The target was SFRICE_004315, from Noctuidae.

Target sequence: MNLTGSFNVVVTRLDICHGPKRNDCTNIHATIKNNVSLDVDVVVTENMSPNKAKVFAISNGNEMMRLQLSKPCENLFVNPILTNLVNLTKNCIVKKGHYKFSLNYEEILRAYYGGLHLYGLYTFKSILYGDQCNFSCTIIEVQISRT

Starting minibinder sequence: GESALEEAKKFIKKVAKKVADRLEKSGKFSKKEAEKIAKRVQKIAEEEVEEVAEENGLDSQQLLQAAFIVSLYLIIILDALIQRSRDSS

Here is the predicted structure of the unmutated complex.
């Protein structure tokens, strides 16, 4: 499939969902800015180990795949990311604290995909949790369309 | 089939080259460091697509779409690290 031409990016959905555990060890606030980016604010209220993850990806209303990122603390890609964004220790513990970051989907698509993007509606449900409590459950939807 | 998975891997390789370029342009990484990180991203993305393809029986268009989705997810995370590094320095 060859995609060339102009595109628009819109973050169409941002939901904080309920994870698989009864209790949460975080408070997450996130907002959509300028229809293309997210500002994310994570307050970790209790030290916890986010040792389980599930990611579901949906394209154009159909479930395309289920990413099994079991044991995210042992995943060579995911561990360094958690360490840098939310202060994960080498014992797979996220410390209490206040963590903020931003994601600009338009910049990401232009920087990494210019000319390689696929038009469509893409939904990511990302669930990260531990034995006793939830870390995060988010649903983010991005539409990539012709101009 | 086998050519569909290879097409998806070629897509991931193209994205990985852009990762290396962006890391180098950020001013935080040498060319050698940027290429090493990009190769790690490429390897991880290829392994995830292979696993998803094996478990789900995807056709060629679905494999290309999976490669796009997996790489986009990984790149969103990586770009947040690049932005945080710039902001904290």

All structures and effects of sequence changes were inferred by computational prediction rather than measured.

## Trial 1: I75V

Ile75, in the binder's third helix, lay against target Tyr112 and Tyr113. Adding I75V was predicted to make binding tighter. Valine retained only Tyr112, while binder Ala80 gained target Phe101 and Leu103, and binder Glu51 reached target Gln68. The smaller side chain may have let the helix settle closer. This variant became the parent sequence, the best design so far and the basis for further mutation.

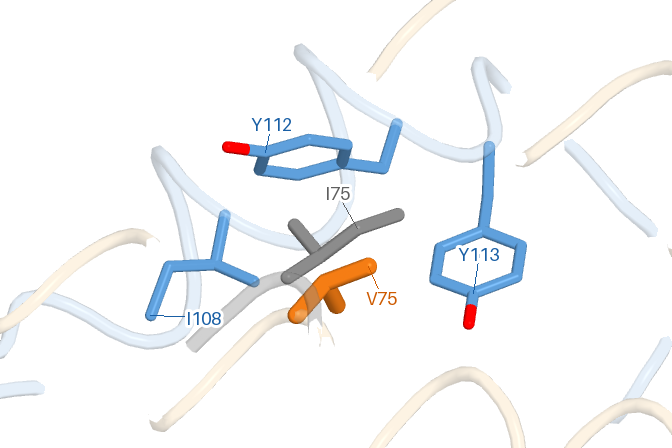
I75V with target Ile108, Tyr112 and Tyr113, showing the old side chain in gray, the new one in orange and target residues in blue. Only one of the repeated predictions is pictured each time, with dashes for its possible hydrogen bonds; only those that persist from model to model count as bonds in the text.

## Trial 2: R40K and S71E

Binder Arg40, in the second helix, touched target Phe77, and Ser71, in the third, hydrogen-bonded to target Tyr113. There was reason to expect that R40K with S71E made binding much weaker. No reliable complex emerged, and both were discarded. A larger, charged glutamate may have fitted poorly beside Tyr113, although its effect was not isolated.

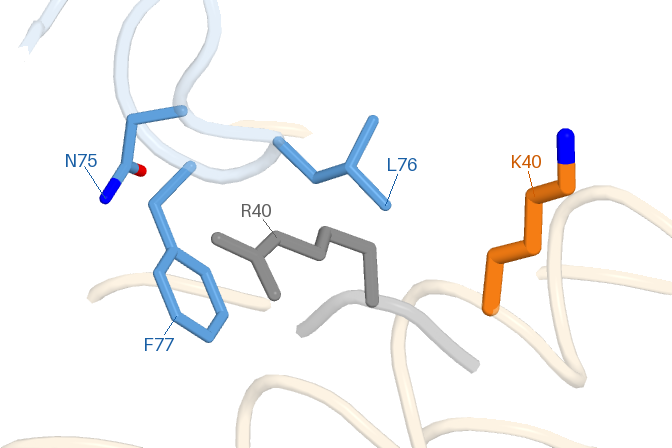
R40K with target Asn75, Leu76 and Phe77.

## Trial 3: L74W

Leu74, in the binder's third helix, rested on target Phe77. Following L74W, the binder was predicted to hold the target less tightly. Tryptophan met target Leu69 and Val78 instead, suggesting that its bulky ring could not reproduce leucine's fit against Phe77. Leucine was kept.

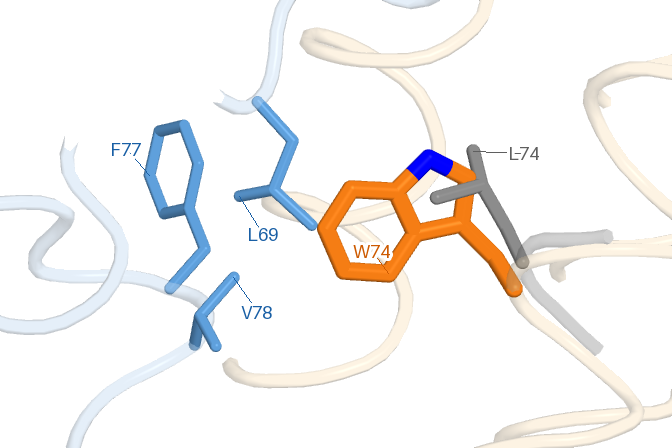
L74W with target Leu69, Phe77 and Val78.

## Trial 4: I69N

The third-helix mutation I69N replaced an isoleucine that contacted target Tyr122 and Phe124. It worsened modelled binding and was dropped. Asparagine kept Tyr122 but lost Phe124, and binder Glu51 left target Gln68. Binder Gln65 gained a hydrogen bond to Tyr122, which apparently did not offset placing a polar amide on an aromatic surface.

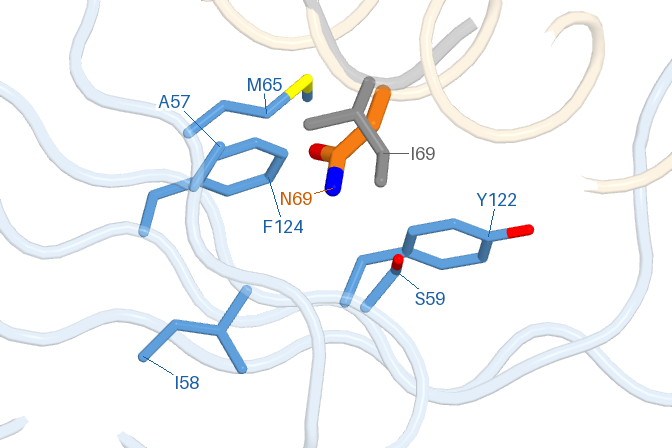
I69N with target residues including Ala57, Tyr122 and Phe124.

## Trial 5: L78M

Binder Leu78, in the third helix, touched target Ile81. L78M left the binder about equally good in the prediction. Methionine only grazed target Phe77, Ile81 and Tyr112, and binder Ala80 lost target Leu103. The position seemed to tolerate another hydrophobic side chain, and the parent sequence was retained.

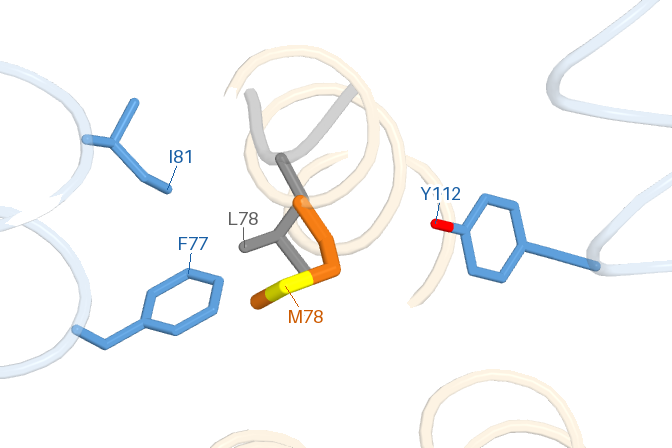
L78M with target Phe77, Ile81 and Tyr112.

## Trial 6: D79K

Asp79, in the binder's third helix, lay against target Ile108. Given D79K, the variant was expected to fall far short of the parent sequence. Lysine formed a salt bridge with target Glu107, but the binder shifted, losing the hydrogen bonds from its Arg22 to target Tyr112 and from its Glu48 to the backbone of target Gln68. The new charge pair probably cost more in overall fit than it supplied. Aspartate was kept.

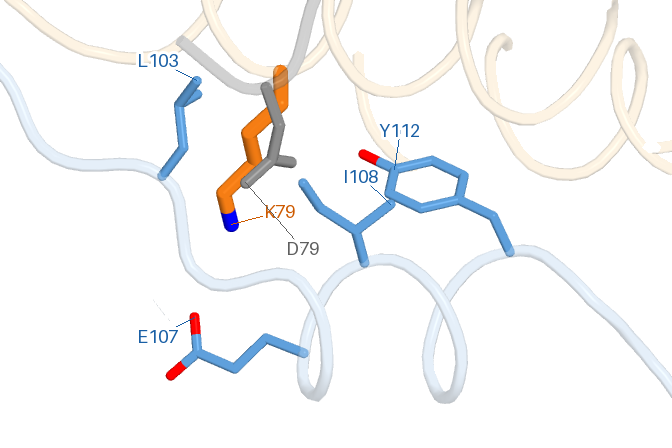
D79K with target Leu103, Glu107, Ile108 and Tyr112.

## Trial 7: R22K and I44K

Binder Arg22, in the first helix, touched target Ala111 and hydrogen-bonded to Tyr112, while second-helix Ile44 contacted target Phe77. Adding R22K and I44K was predicted to weaken binding, and neither was kept. Lys22 still touched Tyr112 but lost the hydrogen bond and Ala111, and Lys44 remained on Phe77. Binder Ala80 also left target Phe101 and Leu103. Either the missing arginine group or the charge added at a hydrophobic patch could have been responsible.

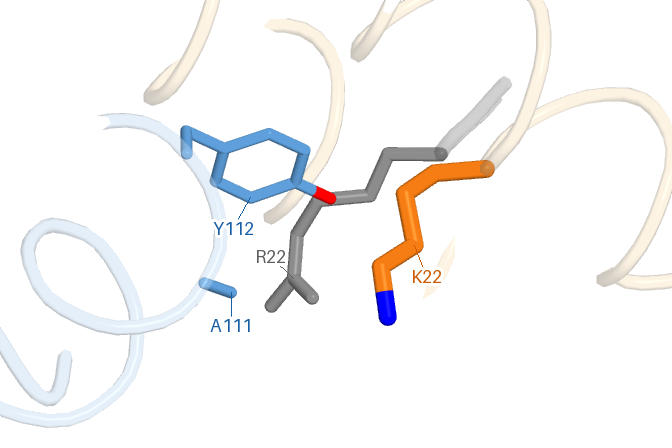
R22K with target Ala111 and Tyr112.

## Trial 8: L78V

L78V shortened the binder leucine that touched target Ile81. There was reason to expect that it made binding neither stronger nor weaker. Valine brushed target Phe77 and Tyr112, and binder Glu48 and Glu51 lost target Gln68. As with methionine, the result suggested that leucine's contact contributed little. The parent sequence was unchanged.

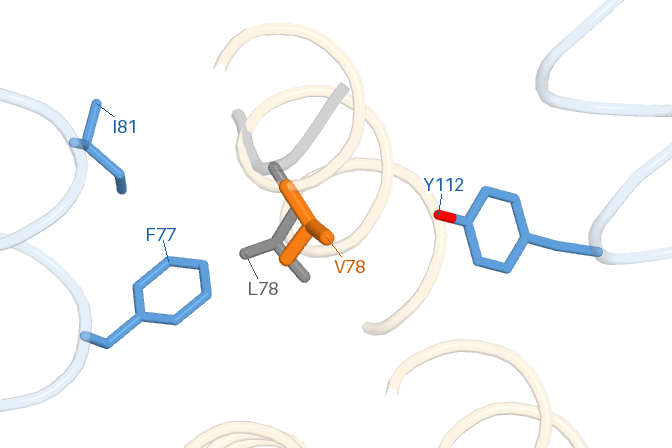
L78V with target Phe77, Ile81 and Tyr112.

## Trial 9: L58Y and L78I

Binder Leu58, in a loop, had no persistent target contact, while Leu78 touched target Ile81. Following L58Y and L78I, the binder was predicted to bind more tightly, and both entered the parent sequence. Tyr58 likewise made no lasting contact, but Ile78 rested on both Phe77 and Ile81 of the target. Isoleucine may have filled this space better than leucine, methionine or valine, although an indirect contribution from Tyr58 could not be excluded.

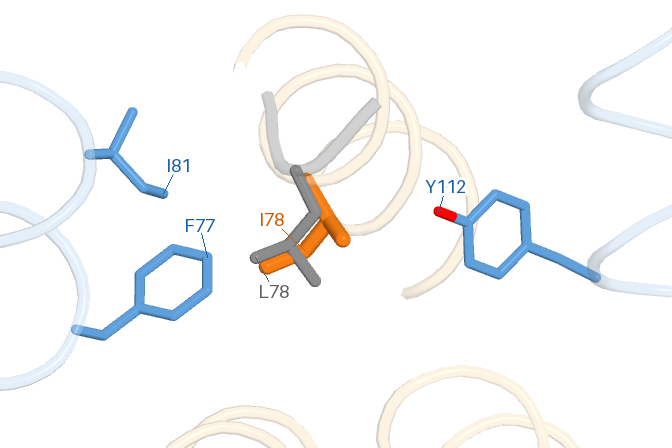
L78I with target Phe77, Ile81 and Tyr112.

## Trial 10: V15L, F68M and Q83F

Binder Val15, in the first helix, touched target Tyr113. In the third helix, Phe68 sat among target Leu109, Tyr113, Leu118, Tyr122 and Ile144, and Gln83 met target Ser102. Together, V15L, F68M and Q83F greatly worsened modelled binding and were discarded. The binder could not be placed reliably. Removing the ring from its hydrophobic pocket was a plausible cause, but the mutations were not separated.

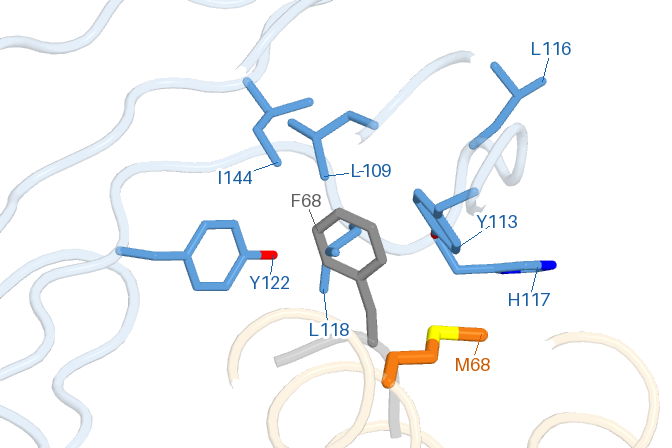
F68M with target residues including Leu109, Tyr113, Leu118, Tyr122 and Ile144.

## Trial 11: L74E

L74E introduced an acid where the binder's leucine rested on target Phe77. It left a weaker predicted binder and was dropped. Glutamate scarcely reached Phe77, binder Glu48 and Tyr73 lost target Leu67, and binder Ile69 exchanged target Tyr122 for Ala57. Taken with the tryptophan result, this suggested a need for a medium-sized hydrophobic side chain.

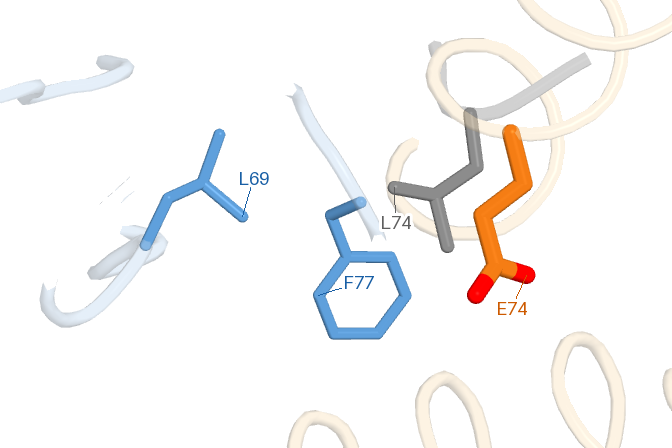
L74E with target Leu69 and Phe77.

## Trial 12: F68V

Binder Phe68 occupied the pocket formed by target Leu109, Tyr113, Leu118, Tyr122 and Ile144. Given F68V, the variant was expected to bind far more weakly than the parent sequence. Valine reached only Leu118 and Tyr122, and binder Ser71 lost a hydrogen bond to Tyr113. Hydrophobicity alone seemed insufficient without the size and shape of the ring, consistent with the methionine-containing variant. Phenylalanine was kept.

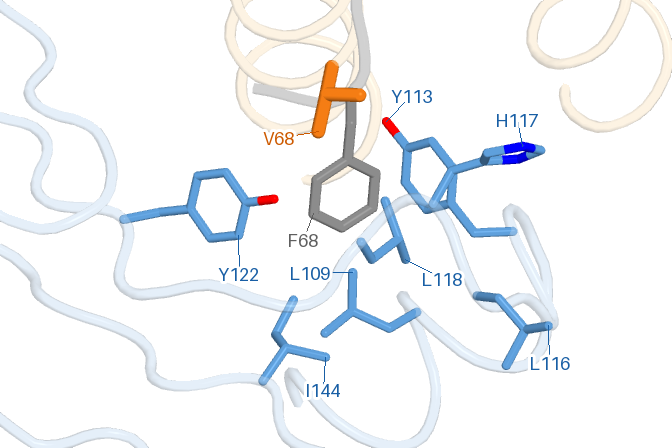
F68V with target residues including Leu109, Tyr113, Leu118, Tyr122 and Ile144.

## Trial 13: E47D, E48R and Y73I

In the binder's second helix, Glu47 had no stable target contact, while Glu48 touched target Leu67 and hydrogen-bonded to the Arg66 backbone. Third-helix Tyr73 contacted target Val55, Leu67, Leu69 and Phe124 and hydrogen-bonded to Ser126. Adding E47D, E48R and Y73I was predicted to weaken binding, and none was kept. Asp47 stayed clear of the target, Arg48 moved to target Met65, and Ile73 retained only Val55 and Phe124. The lost hydrogen bonds and reduced packing may both have contributed.

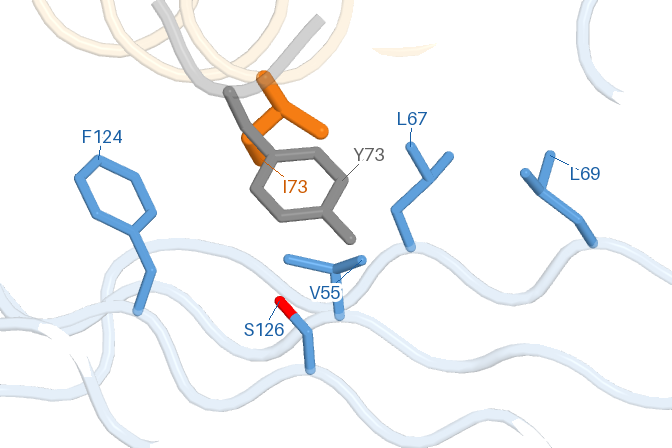
Y73I with target Val55, Leu67, Leu69, Phe124 and Ser126.

## Trial 14: E48I and Y58A

Binder Glu48 touched target Leu67 and bonded to the Arg66 backbone, whereas loop residue Tyr58 had no lasting target contact. There was reason to expect that E48I with Y58A made binding weaker, and both were dropped. Ile48 kept Leu67 but could not form the hydrogen bond, and Ala58 remained out of contact. Binder Val52 also lost target Met65. Both replacements of Glu48 had removed the backbone bond, hinting at its value, though neither was tested alone.

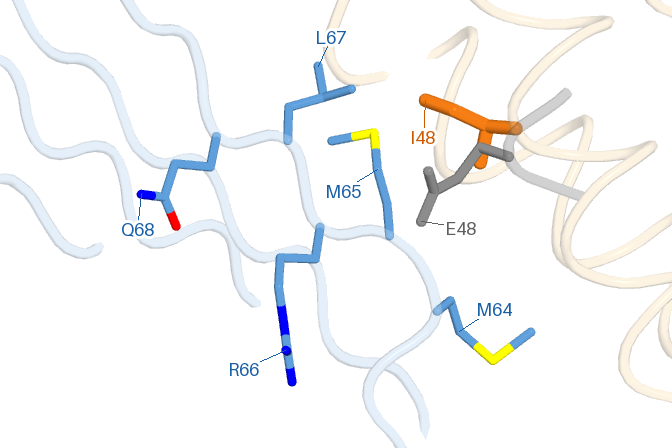
E48I with target Met65, Arg66, Leu67 and Gln68.

## Trial 15: S71T

Binder Ser71 hydrogen-bonded to target Tyr113 through its side chain and backbone. Following S71T, the binder was predicted to bind more tightly, and this became the parent sequence. Threonine preserved the side-chain bond. Binder Ile37 gained target Ile81, while binder Ile77 and Leu81 lost target Ile81 and Asn84, respectively. These contacts did not clearly explain the gain, although threonine, unlike glutamate, kept a small, neutral hydroxyl side chain beside Tyr113.

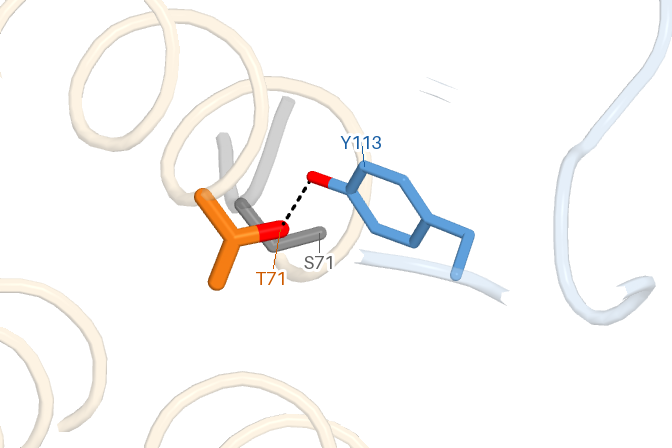
S71T with target Tyr113.

## Trial 16: V70T and R84K

Binder Val70, in the third helix, touched target Leu67. Arg84, in the following loop, hydrogen-bonded to the backbones of target Asn84 and Leu85 and contacted Leu85, Val86, Tyr99 and Phe101. V70T with R84K greatly worsened modelled binding, and both were discarded. The binder moved, with Thr70 meeting target Met65 and Lys84 keeping only Leu85 while bonding to the target's Lys100 backbone. Lysine probably could not reproduce arginine's network, though the added polarity at position 70 may also have mattered.

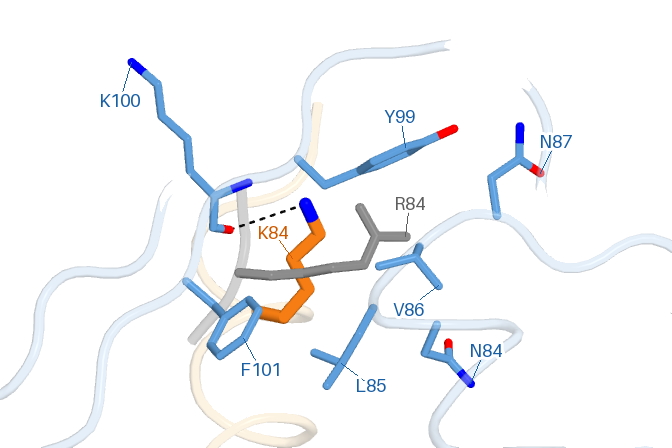
R84K with target residues including Asn84, Leu85, Val86, Tyr99, Lys100 and Phe101.

## Trial 17: I37L, I76S and Q83K

Binder Ile37, in the second helix, touched target Ile81, and third-helix Ile76 and Gln83 touched target Tyr105 and Ser102, respectively. I37L, I76S and Q83K left a stronger predicted binder and entered the parent sequence together. Leu37 skimmed target Phe77 and Pro80, Ser76 met target Leu103, and Lys83 formed a salt bridge with target Glu107. Binder Arg40 gained a hydrogen bond to the target's Leu76 backbone. Position 83 may have reached Glu107 without the disruption seen from position 79, but no mutation could be credited individually.

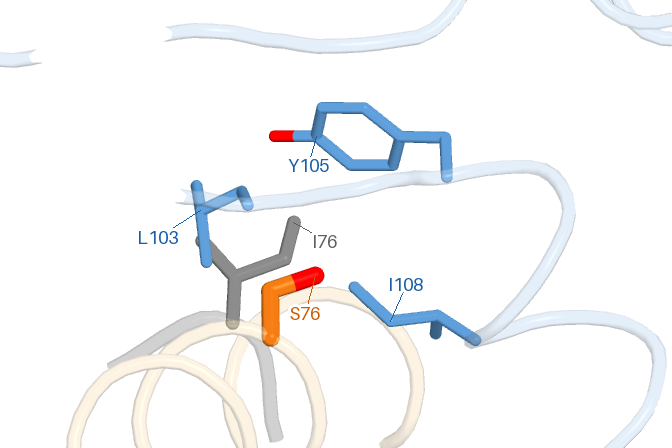
I76S with target Leu103, Tyr105 and Ile108.

## Trial 18: K18Y, L64A and S76M

Binder Lys18, in the first helix, lay on target Tyr112, while third-helix Leu64 and Ser76 touched target Leu118 and Leu103, respectively. Given K18Y, L64A and S76M, the variant was expected to fall far short of the parent sequence, and it was discarded. No dependable binding arrangement was obtained. Crowding at position 18 or lost packing at 64 was possible, and bulk alone at 76 seemed less likely because isoleucine had been accommodated there.

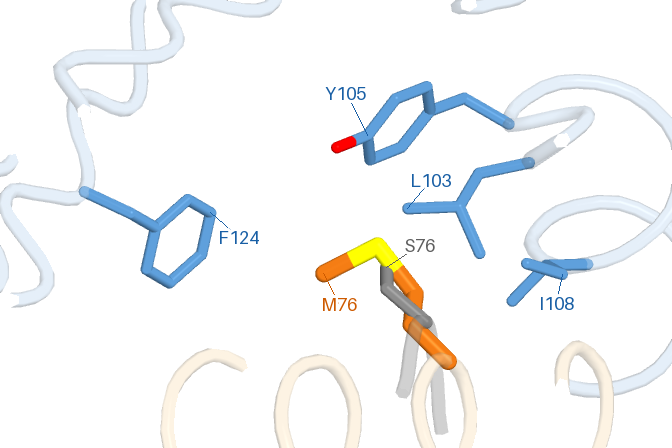
S76M with target Leu103, Tyr105, Ile108 and Phe124.

## Final design

The best design came from trial 17 and carried I37L, L58Y, S71T, I75V, I76S, L78I and Q83K. It had a confidently modelled interface and was predicted to bind far better than the starting design.

Final sequence: GESALEEAKKFIKKVAKKVADRLEKSGKFSKKEAEKLAKRVQKIAEEEVEEVAEENGYDSQQLLQAAFIVTLYLVSIIDALIKRSRDSS

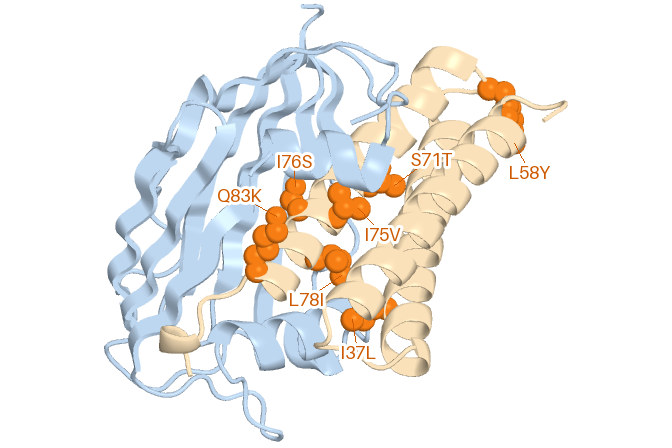
The final complex, with the target in pale blue, the binder in pale orange and side chains differing from the start as orange spheres.

The predictions favored a largely hydrophobic third helix on the binder. Its clearest preferences were phenylalanine at 68 in the pocket around target Tyr113 and Leu118, isoleucine at 69 against target Tyr122 and Phe124, and leucine at 74 against target Phe77. Threonine at 71 and valine at 75 suited target Tyr113 and Tyr112, respectively, while position 78 accepted several hydrophobic side chains.

Polar interactions surrounded this core, with binder Asp79 favored over lysine beside target Ile108 and Tyr112. Combined mutations gave more tentative support to binder Tyr73 bonding to target Ser126, Arg22 to target Tyr112, Glu48 and Arg84 to the target backbone, and Lys83 pairing with target Glu107. The predictions disfavored shrinking the side chain at 68, polarity at 69, charge or extra bulk at 74, and a salt bridge gained at the expense of the binder's overall placement.